# Nanobody variants against a Roadblock/LAMTOR2 domain-containing protein

A loop phenylalanine of the target, a Roadblock/LAMTOR2 domain-containing protein, lay surrounded by nonpolar side chains of the starting nanobody. Structures and binding changes alike were computed, and none was measured in the laboratory.

Target sequence: MSEEITGILNSLKSIKGVHGAVLIEKFGLIKGSALPGWVDQEAVAAMVTLILKASQRASKELEQGQFFSAIIESEKGKILFSEIKGSILCIITTKETKLGIINLKLDAASSALEDVI

Starting nanobody: DVQLVESGGGLVQPGGSLRLSCAASGFTVPIEFMGWFRQAPGKEREFIGGIDTDDDTTFYAVSEKGRFTISRDNSKNTLYLQMNSLRPEDTAVYYCAALVIYRLRASIYWGQGTLVTVSS

Computed backbone of the complex, before any changes:
């Protein structure tokens, strides 16, 4: 099961401009990871958990309803968060990555992840 | 000392109901999530669901949707798992868990577990 998840995450990593991907359930556990070797995966899980909690709270406080996704844009790239069946898919990309191409591949990967999580 | 103590396990017939409790004590930093896991003999520990301690929002593993309910008491020291329509496949040791995040590091604290047996 986790090998299937890692395979799906690696397919996202094969997209030009994607540095890595990780799937984290809301309790902060890593379900699968395709992150660069220099990344501290446990620190990423903790950071993603705190960002998710803050985003969900902001959506609730501002009467925006259910949180679905977020994008952090920084000097060197983007970090994308997408909710999938109670888990969070986090994707790290370059600054130049076009969201349209990512969205097509993300839809396929999200469907595959829904089948195995 | 940090403690999570589960109780309420036991033998129940198929189709029955059971409520598990978990008392949390000794935590010196805020708990971010509390939740329930289970482990059947010869299987990996399985996530059931949890609760966000900031606003009591609950979330569940997809496979458990509809049969199990997570709640906390008004003192917020005790987590509950209400299990309905129990099946023999639900036989497992049930663990309470608490996620703490301190200085951007996540730690999960575990209880000792309570056994639930579902059989005729």
């Amino acid at each position: 099961m986790s090998e299937e998840i890692t395979g799906i995450l690696n397919s996202l990593k094969s997209i030009k401009g994607v540095h890595g991907a990780v799937l984290i359930e809301k309790f902060g556990l890593i379900k699968g990871s395709a992150l660069p070797g220099w990344v501290d995966q446990e620190a990423v899980a903790a950071m993603v958990t705190l960002i998710l909690k803050a985003s969900q709270r902001a959506s609730k406080e501002l009467e925006q309803g259910q949180f679905f996704s977020a994008i952090i844009e920084s000097e060197k790239g983007k970090i994308l968060f997408s909710e999938i069946k109670g888990s969070i898919l986090c994707i790290i990309t370059t600054k130049e990555t076009k969201l349209g191409i990512i969205n097509l591949k993300l839809d396929a990967a999200s469907s595959a992840l829904e089948d195995v999580i | 000392d940090v403690q999570l103590v589960e109780s309420g396990g036991g033998l129940v017939q198929p189709g029955g109901s059971l409520r598990l409790s978990c008392a949390a004590s000794g935590f010196t930093v805020p708990i971010e999530f509390m939740g329930w896991f289970r482990q059947a003999p010869g299987k990996e520990r399985e996530f059931i669901g949890g609760i966000d301690t900031d606003d009591d929002t609950t979330f569940y593993a997809v496979s458990e949707k509809g049969r199990f309910t997570i709640s906390r008491d008004n003192s917020k020291n005790t987590l509950y798992l209400q299990m309905n329509s129990l099946r023999p496949e639900d036989t497992a040791v049930y663990y309470c868990a608490a996620l703490v995040i301190y200085r951007l590091r996540a730690s999960i604290y575990w209880g000792q577990g309570t056994l639930v047996t579902v059989s005729s």

Numbering is sequential along each chain and follows no antibody scheme. Each candidate was made from the working design, the best binder up to that point.

## 1. F33T, D54N and D55E

Binder F33 in CDR1 touched target K26, F27, T49 and K53, while D54 and D55 in CDR2 formed salt bridges with target K53 and K60, respectively. Per the model, the three mutations probably impaired recognition, and they were dropped. No reliable pose emerged; losing the ring or either charge may have contributed.

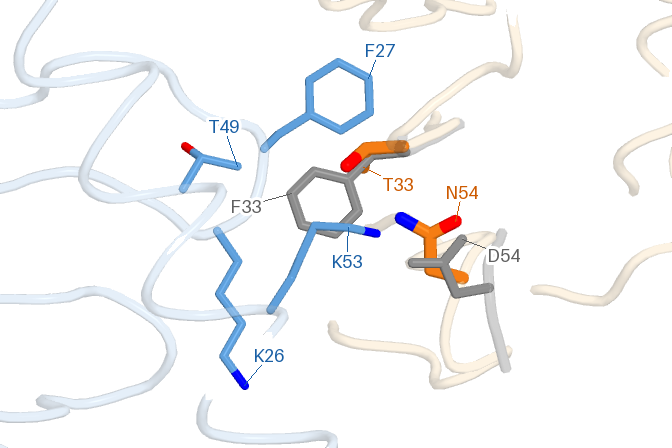
F33T and D54N overlaid on the earlier pose near target K26, F27, T49 and K53, with old side chains gray, new ones orange and target residues blue. Here and below, any dashes link polar atoms that lie close in one sampled model; only those that persist from model to model count as bonds in the text.

## 2. G50S and I108H

Binder G50 in CDR2 had no steady contact, and I108 in CDR3 lay against target F27 and L29. Predicted binding was judged better, and both mutations were kept. Serine reached target F27, while histidine preserved the packing and hydrogen-bonded to the F27 backbone, a plausible but unisolated source of the gain.

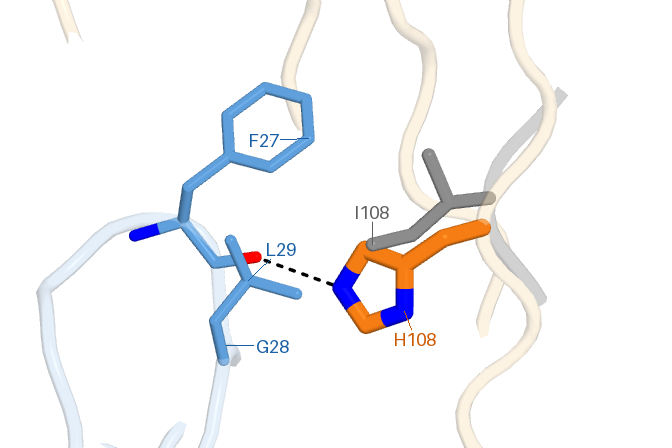
I108H beside target F27, G28 and L29.

## 3. A97L

Binder A97 in CDR3 touched target F27. A97L gave a predicted affinity loss and was set aside. Leucine reached target L29 as well as F27, so the contacts alone did not explain the loss; crowding was one possibility.

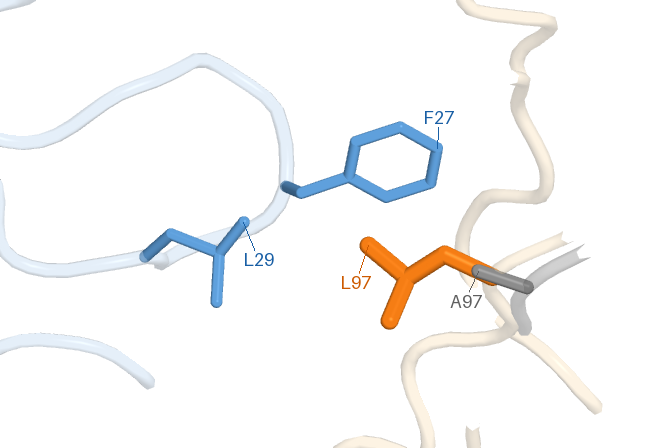
A97L beside target F27 and L29.

## 4. F33L, R105T and H108E

Binder F33 touched target F27, T49 and K53, R105 in CDR3 paired with target D40, and H108 bonded to the target F27 backbone. With these mutations, the modelled hold loosened greatly, and none was retained. The binder could not be placed confidently, perhaps because a salt bridge was removed and an acid introduced beside nonpolar residues.

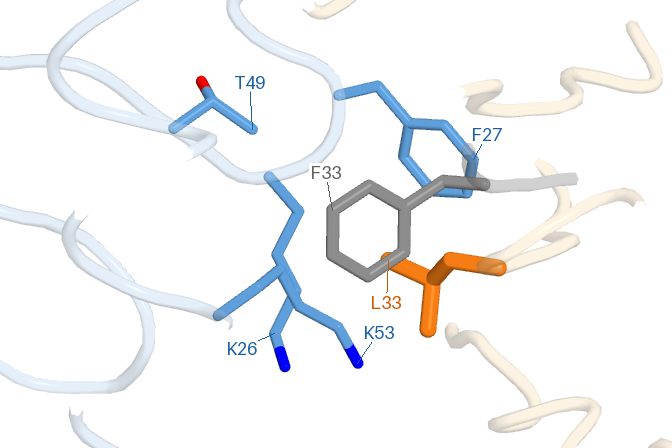
F33L among target K26, F27, T49 and K53.

## 5. D52H and L104I

Binder D52 in CDR2 formed a salt bridge with target K53, and L104 in CDR3 only grazed the target helix from E42 to L50. The model indicated that the pair probably impaired recognition, so it was discarded. Isoleucine met target M47 and histidine hydrogen-bonded to target K53. These contacts apparently did not offset the lost salt bridge and the lost bond from the binder E32 backbone to that lysine.

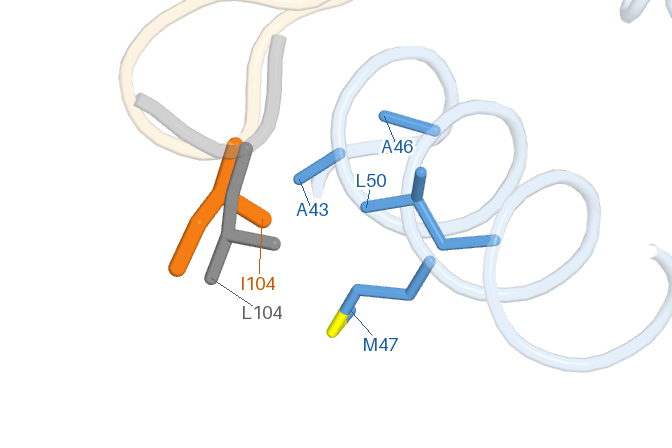
L104I near target A43, A46, M47 and L50.

## 6. I101V

Binder I101 in CDR3 rested on target A46, T49 and L50. Against the working design, computed binding was judged about equivalent, and isoleucine stayed. Valine reached the same residues, suggesting that the extra methyl group mattered little.

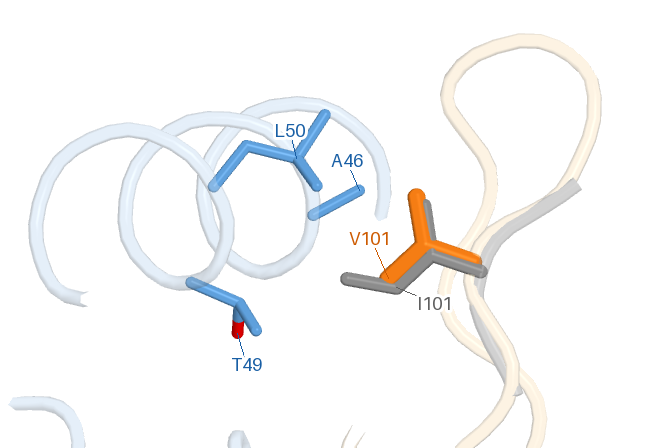
I101V against target A46, T49 and L50.

## 7. H108L

Binder H108 packed against target F27 and L29 and bonded to the F27 backbone. H108L brought a large predicted affinity loss and was rejected. No dependable pose was obtained, but leucine's side chain cannot form hydrogen bonds, which suggested that nonpolar packing alone was insufficient here.

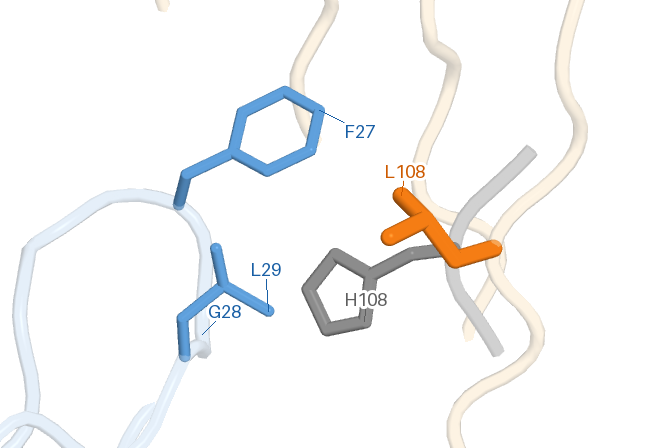
H108L beside target F27, G28 and L29.

## 8. A106H

Binder A106 in CDR3 touched target A46. With A106H, the predicted hold loosened, and alanine remained. Histidine hydrogen-bonded to target T49 and the G28 backbone, and packed against G28, A45 and A46. These added contacts left the loss unexplained, although the ring may have been too bulky.

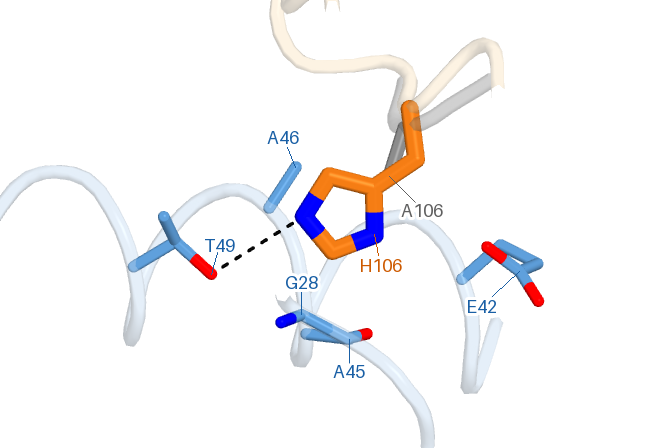
A106H among target G28, E42, A45, A46 and T49.

## 9. F33M

Binder F33 lay against target F27, T49 and K53. Per the model, F33M probably enhanced recognition, and it was carried forward. Methionine kept only the F27 contact, while binder E32 gained packing with target K53, and binder H108 with target G28. A flexible side chain may have let the surrounding interface settle.

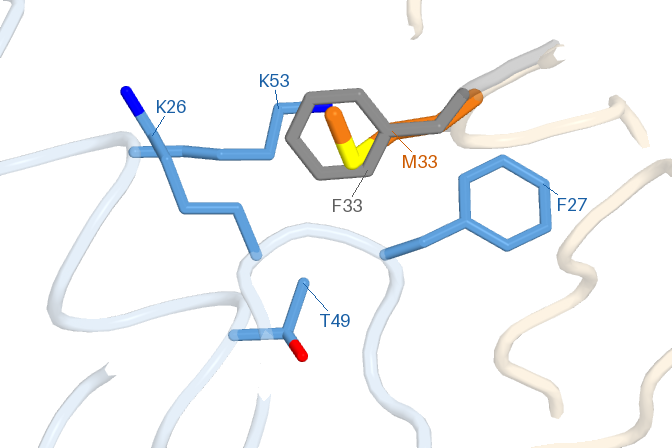
F33M near target K26, F27, T49 and K53.

## 10. E32R, A106N and H108Y

Binder E32 held target K53 through a backbone hydrogen bond, packing and a salt bridge. Binder A106 touched target A46, and H108 met the target loop from F27 to L29. Modelled binding was judged better, and all three mutations entered the working design.

Arginine gave up the salt bridge but kept the backbone bond. Asparagine bonded to target T49 and the G28 backbone, as histidine had, but with less bulk. Tyrosine bonded to the backbone of target F27, G28 and L29. This wider network probably helped, although no mutation could be credited alone.

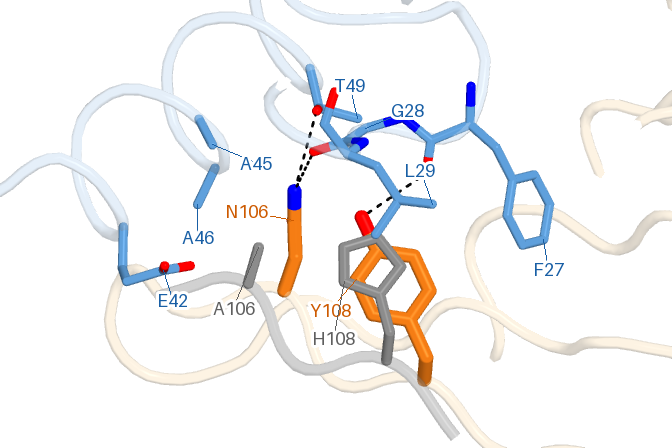
H108Y and A106N with target F27, G28, L29, A46 and T49.

## 11. I101F

Binder I101 now touched target T49 and L50. I101F led to a large loss of predicted affinity and was not adopted. The ring met target A46 and L50, while binder D52 and L104 lost packing with target K53 and A43, respectively. Since valine had been tolerated, excess bulk was the likely cause.

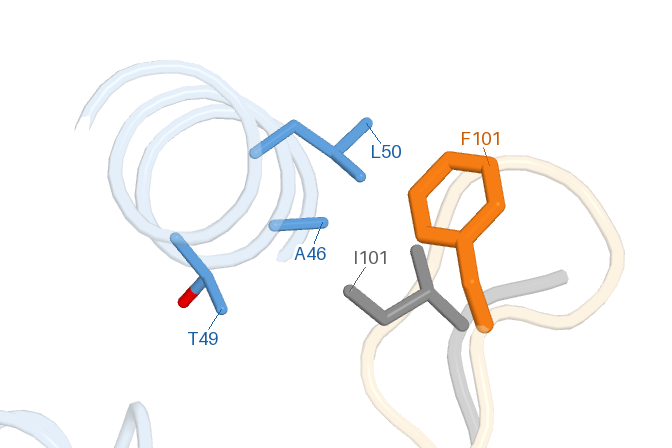
I101F against target A46, T49 and L50.

## 12. S50G

Binder S50 touched target F27. With the return to glycine, the computed hold tightened, and the mutation was kept. Glycine made no steady contact, but binder F47 and F59 gained packing with target F27, and binder F37 with target L29. Serine had probably obstructed these rings, implying that I108H drove the gain in candidate 2.

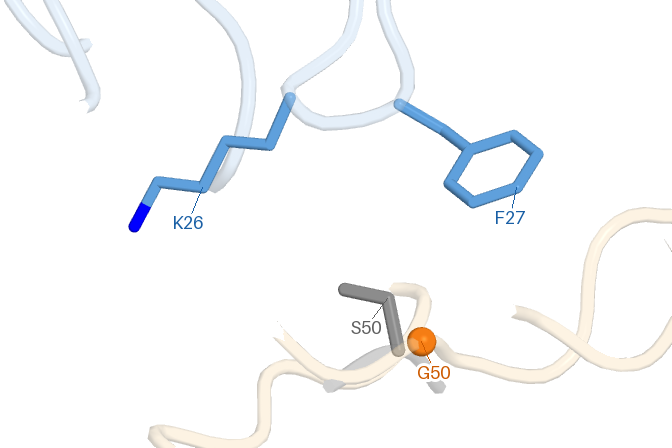
S50G beside target K26 and F27.

## 13. F59Y and R105T

Binder F59 in CDR2 lay against target K26 and F27, while binder R105 paired with target D40 and touched E42. According to the model, the mutations probably impaired recognition severely, and both were dropped. The pose was uncertain. R105T had also featured in candidate 4, casting suspicion on the lost salt bridge without clearing the new tyrosine hydroxyl.

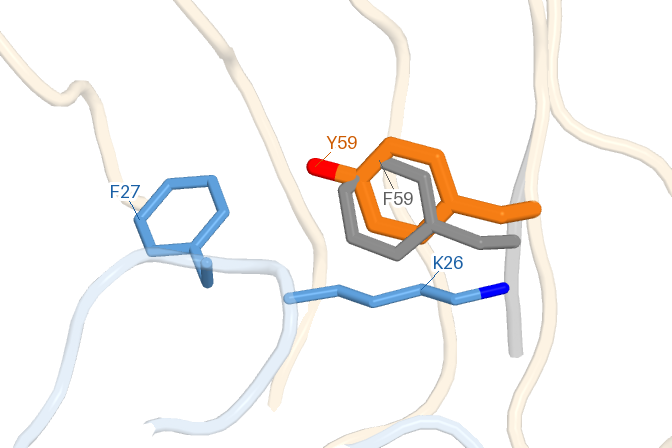
F59Y beside target K26 and F27.

## 14. R32E

Binder R32 packed against target K53 and bonded to it through its own backbone. Predicted binding was judged about equivalent, so arginine stayed. Glutamate kept both contacts and restored the salt bridge, suggesting that charge here counted for little.

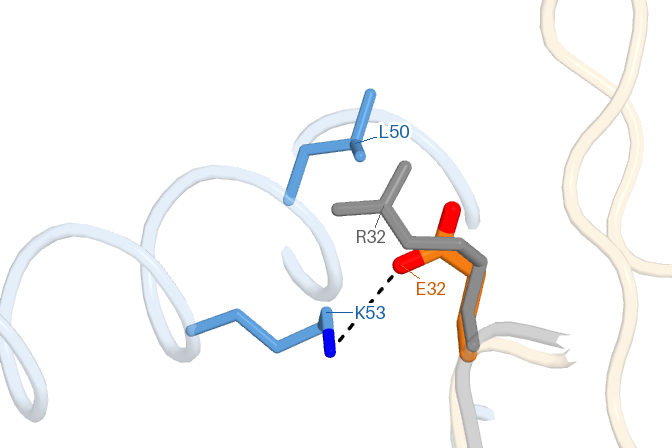
R32E near target L50 and K53.

## 15. R32V, D52Y and D54Q

Binder R32, D52 and D54 all engaged target K53, the aspartates through salt bridges. The candidate showed a large predicted affinity loss and was discarded. Valine scarcely reached the target, tyrosine touched target K53 and bonded to Q56, and glutamine bonded to K53. Neutral contacts seemingly could not replace the salt bridges and the backbone bond.

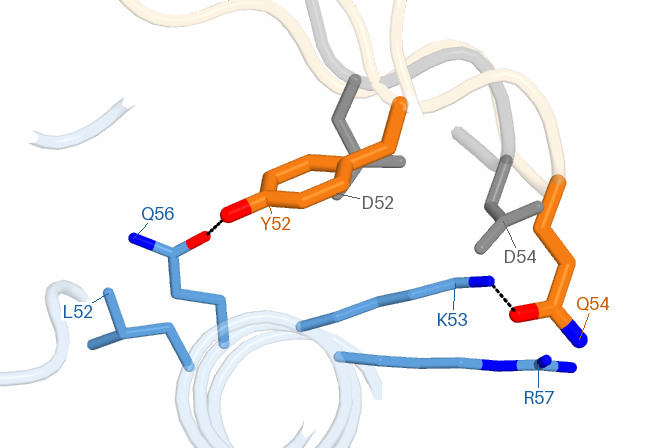
D52Y and D54Q near target L52, K53, Q56 and R57.

## 16. R32Q and M33W

Binder R32 contacted target K53, and binder M33 now touched target K26, F27 and K53. With both mutations, the modelled hold loosened, and neither was kept. Glutamine preserved arginine's contacts, tryptophan spread over target F27, T49, L52 and K53, and binder L104 lost target A43 and M47. The large ring may have displaced CDR3, though its effect was not isolated.

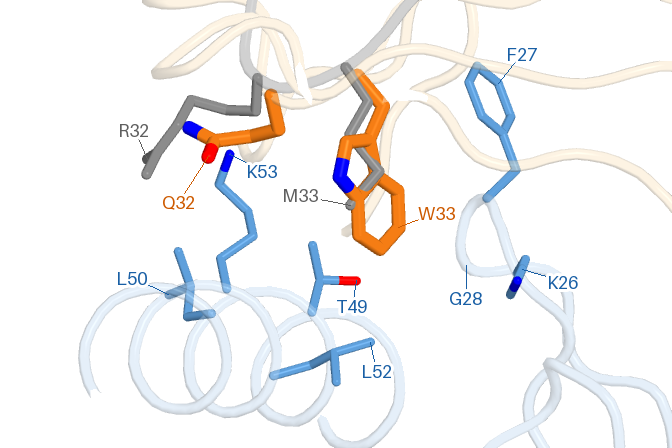
M33W and R32Q with target K26, F27, T49, L52 and K53.

## What the predictions favored

The best design overall was candidate 12, which differed from the start by E32R, F33M, A106N and I108Y. Its predicted binding was far better, and its interface was modelled with moderate confidence.

Final nanobody: DVQLVESGGGLVQPGGSLRLSCAASGFTVPIRMMGWFRQAPGKEREFIGGIDTDDDTTFYAVSEKGRFTISRDNSKNTLYLQMNSLRPEDTAVYYCAALVIYRLRNSYYWGQGTLVTVSS

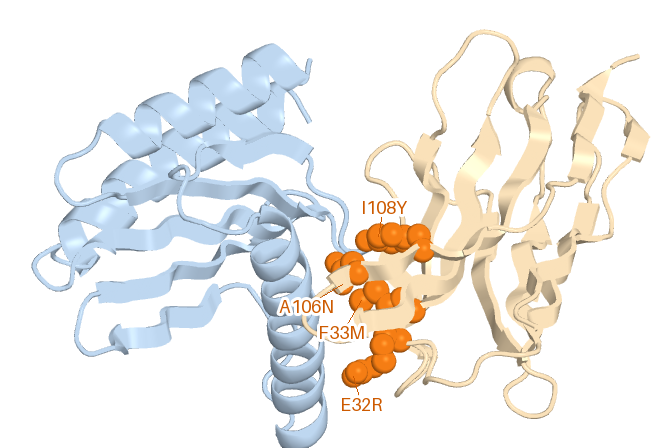
The final complex, with the target pale blue, the binder pale orange and side chains that differ from the start as orange spheres.

The predictions favored a nonpolar pocket around target F27, built from binder M33, F37, F47, F59 and L99, with small G50 and A97 leaving room. Beside it, they favored hydrogen bonds to the target loop backbone from binder N106 and Y108. Along the helical surface, they preferred a modest aliphatic residue at binder position 101, acids at 52 and 54 facing target K53, and arginine at 105 facing target D40, although these charges were changed only in combinations. Binder position 32 accepted either charge. The changes to avoid were leucine at 97 or 108, histidine at 106, phenylalanine at 101, serine at 50 and probably a large aromatic ring at 33.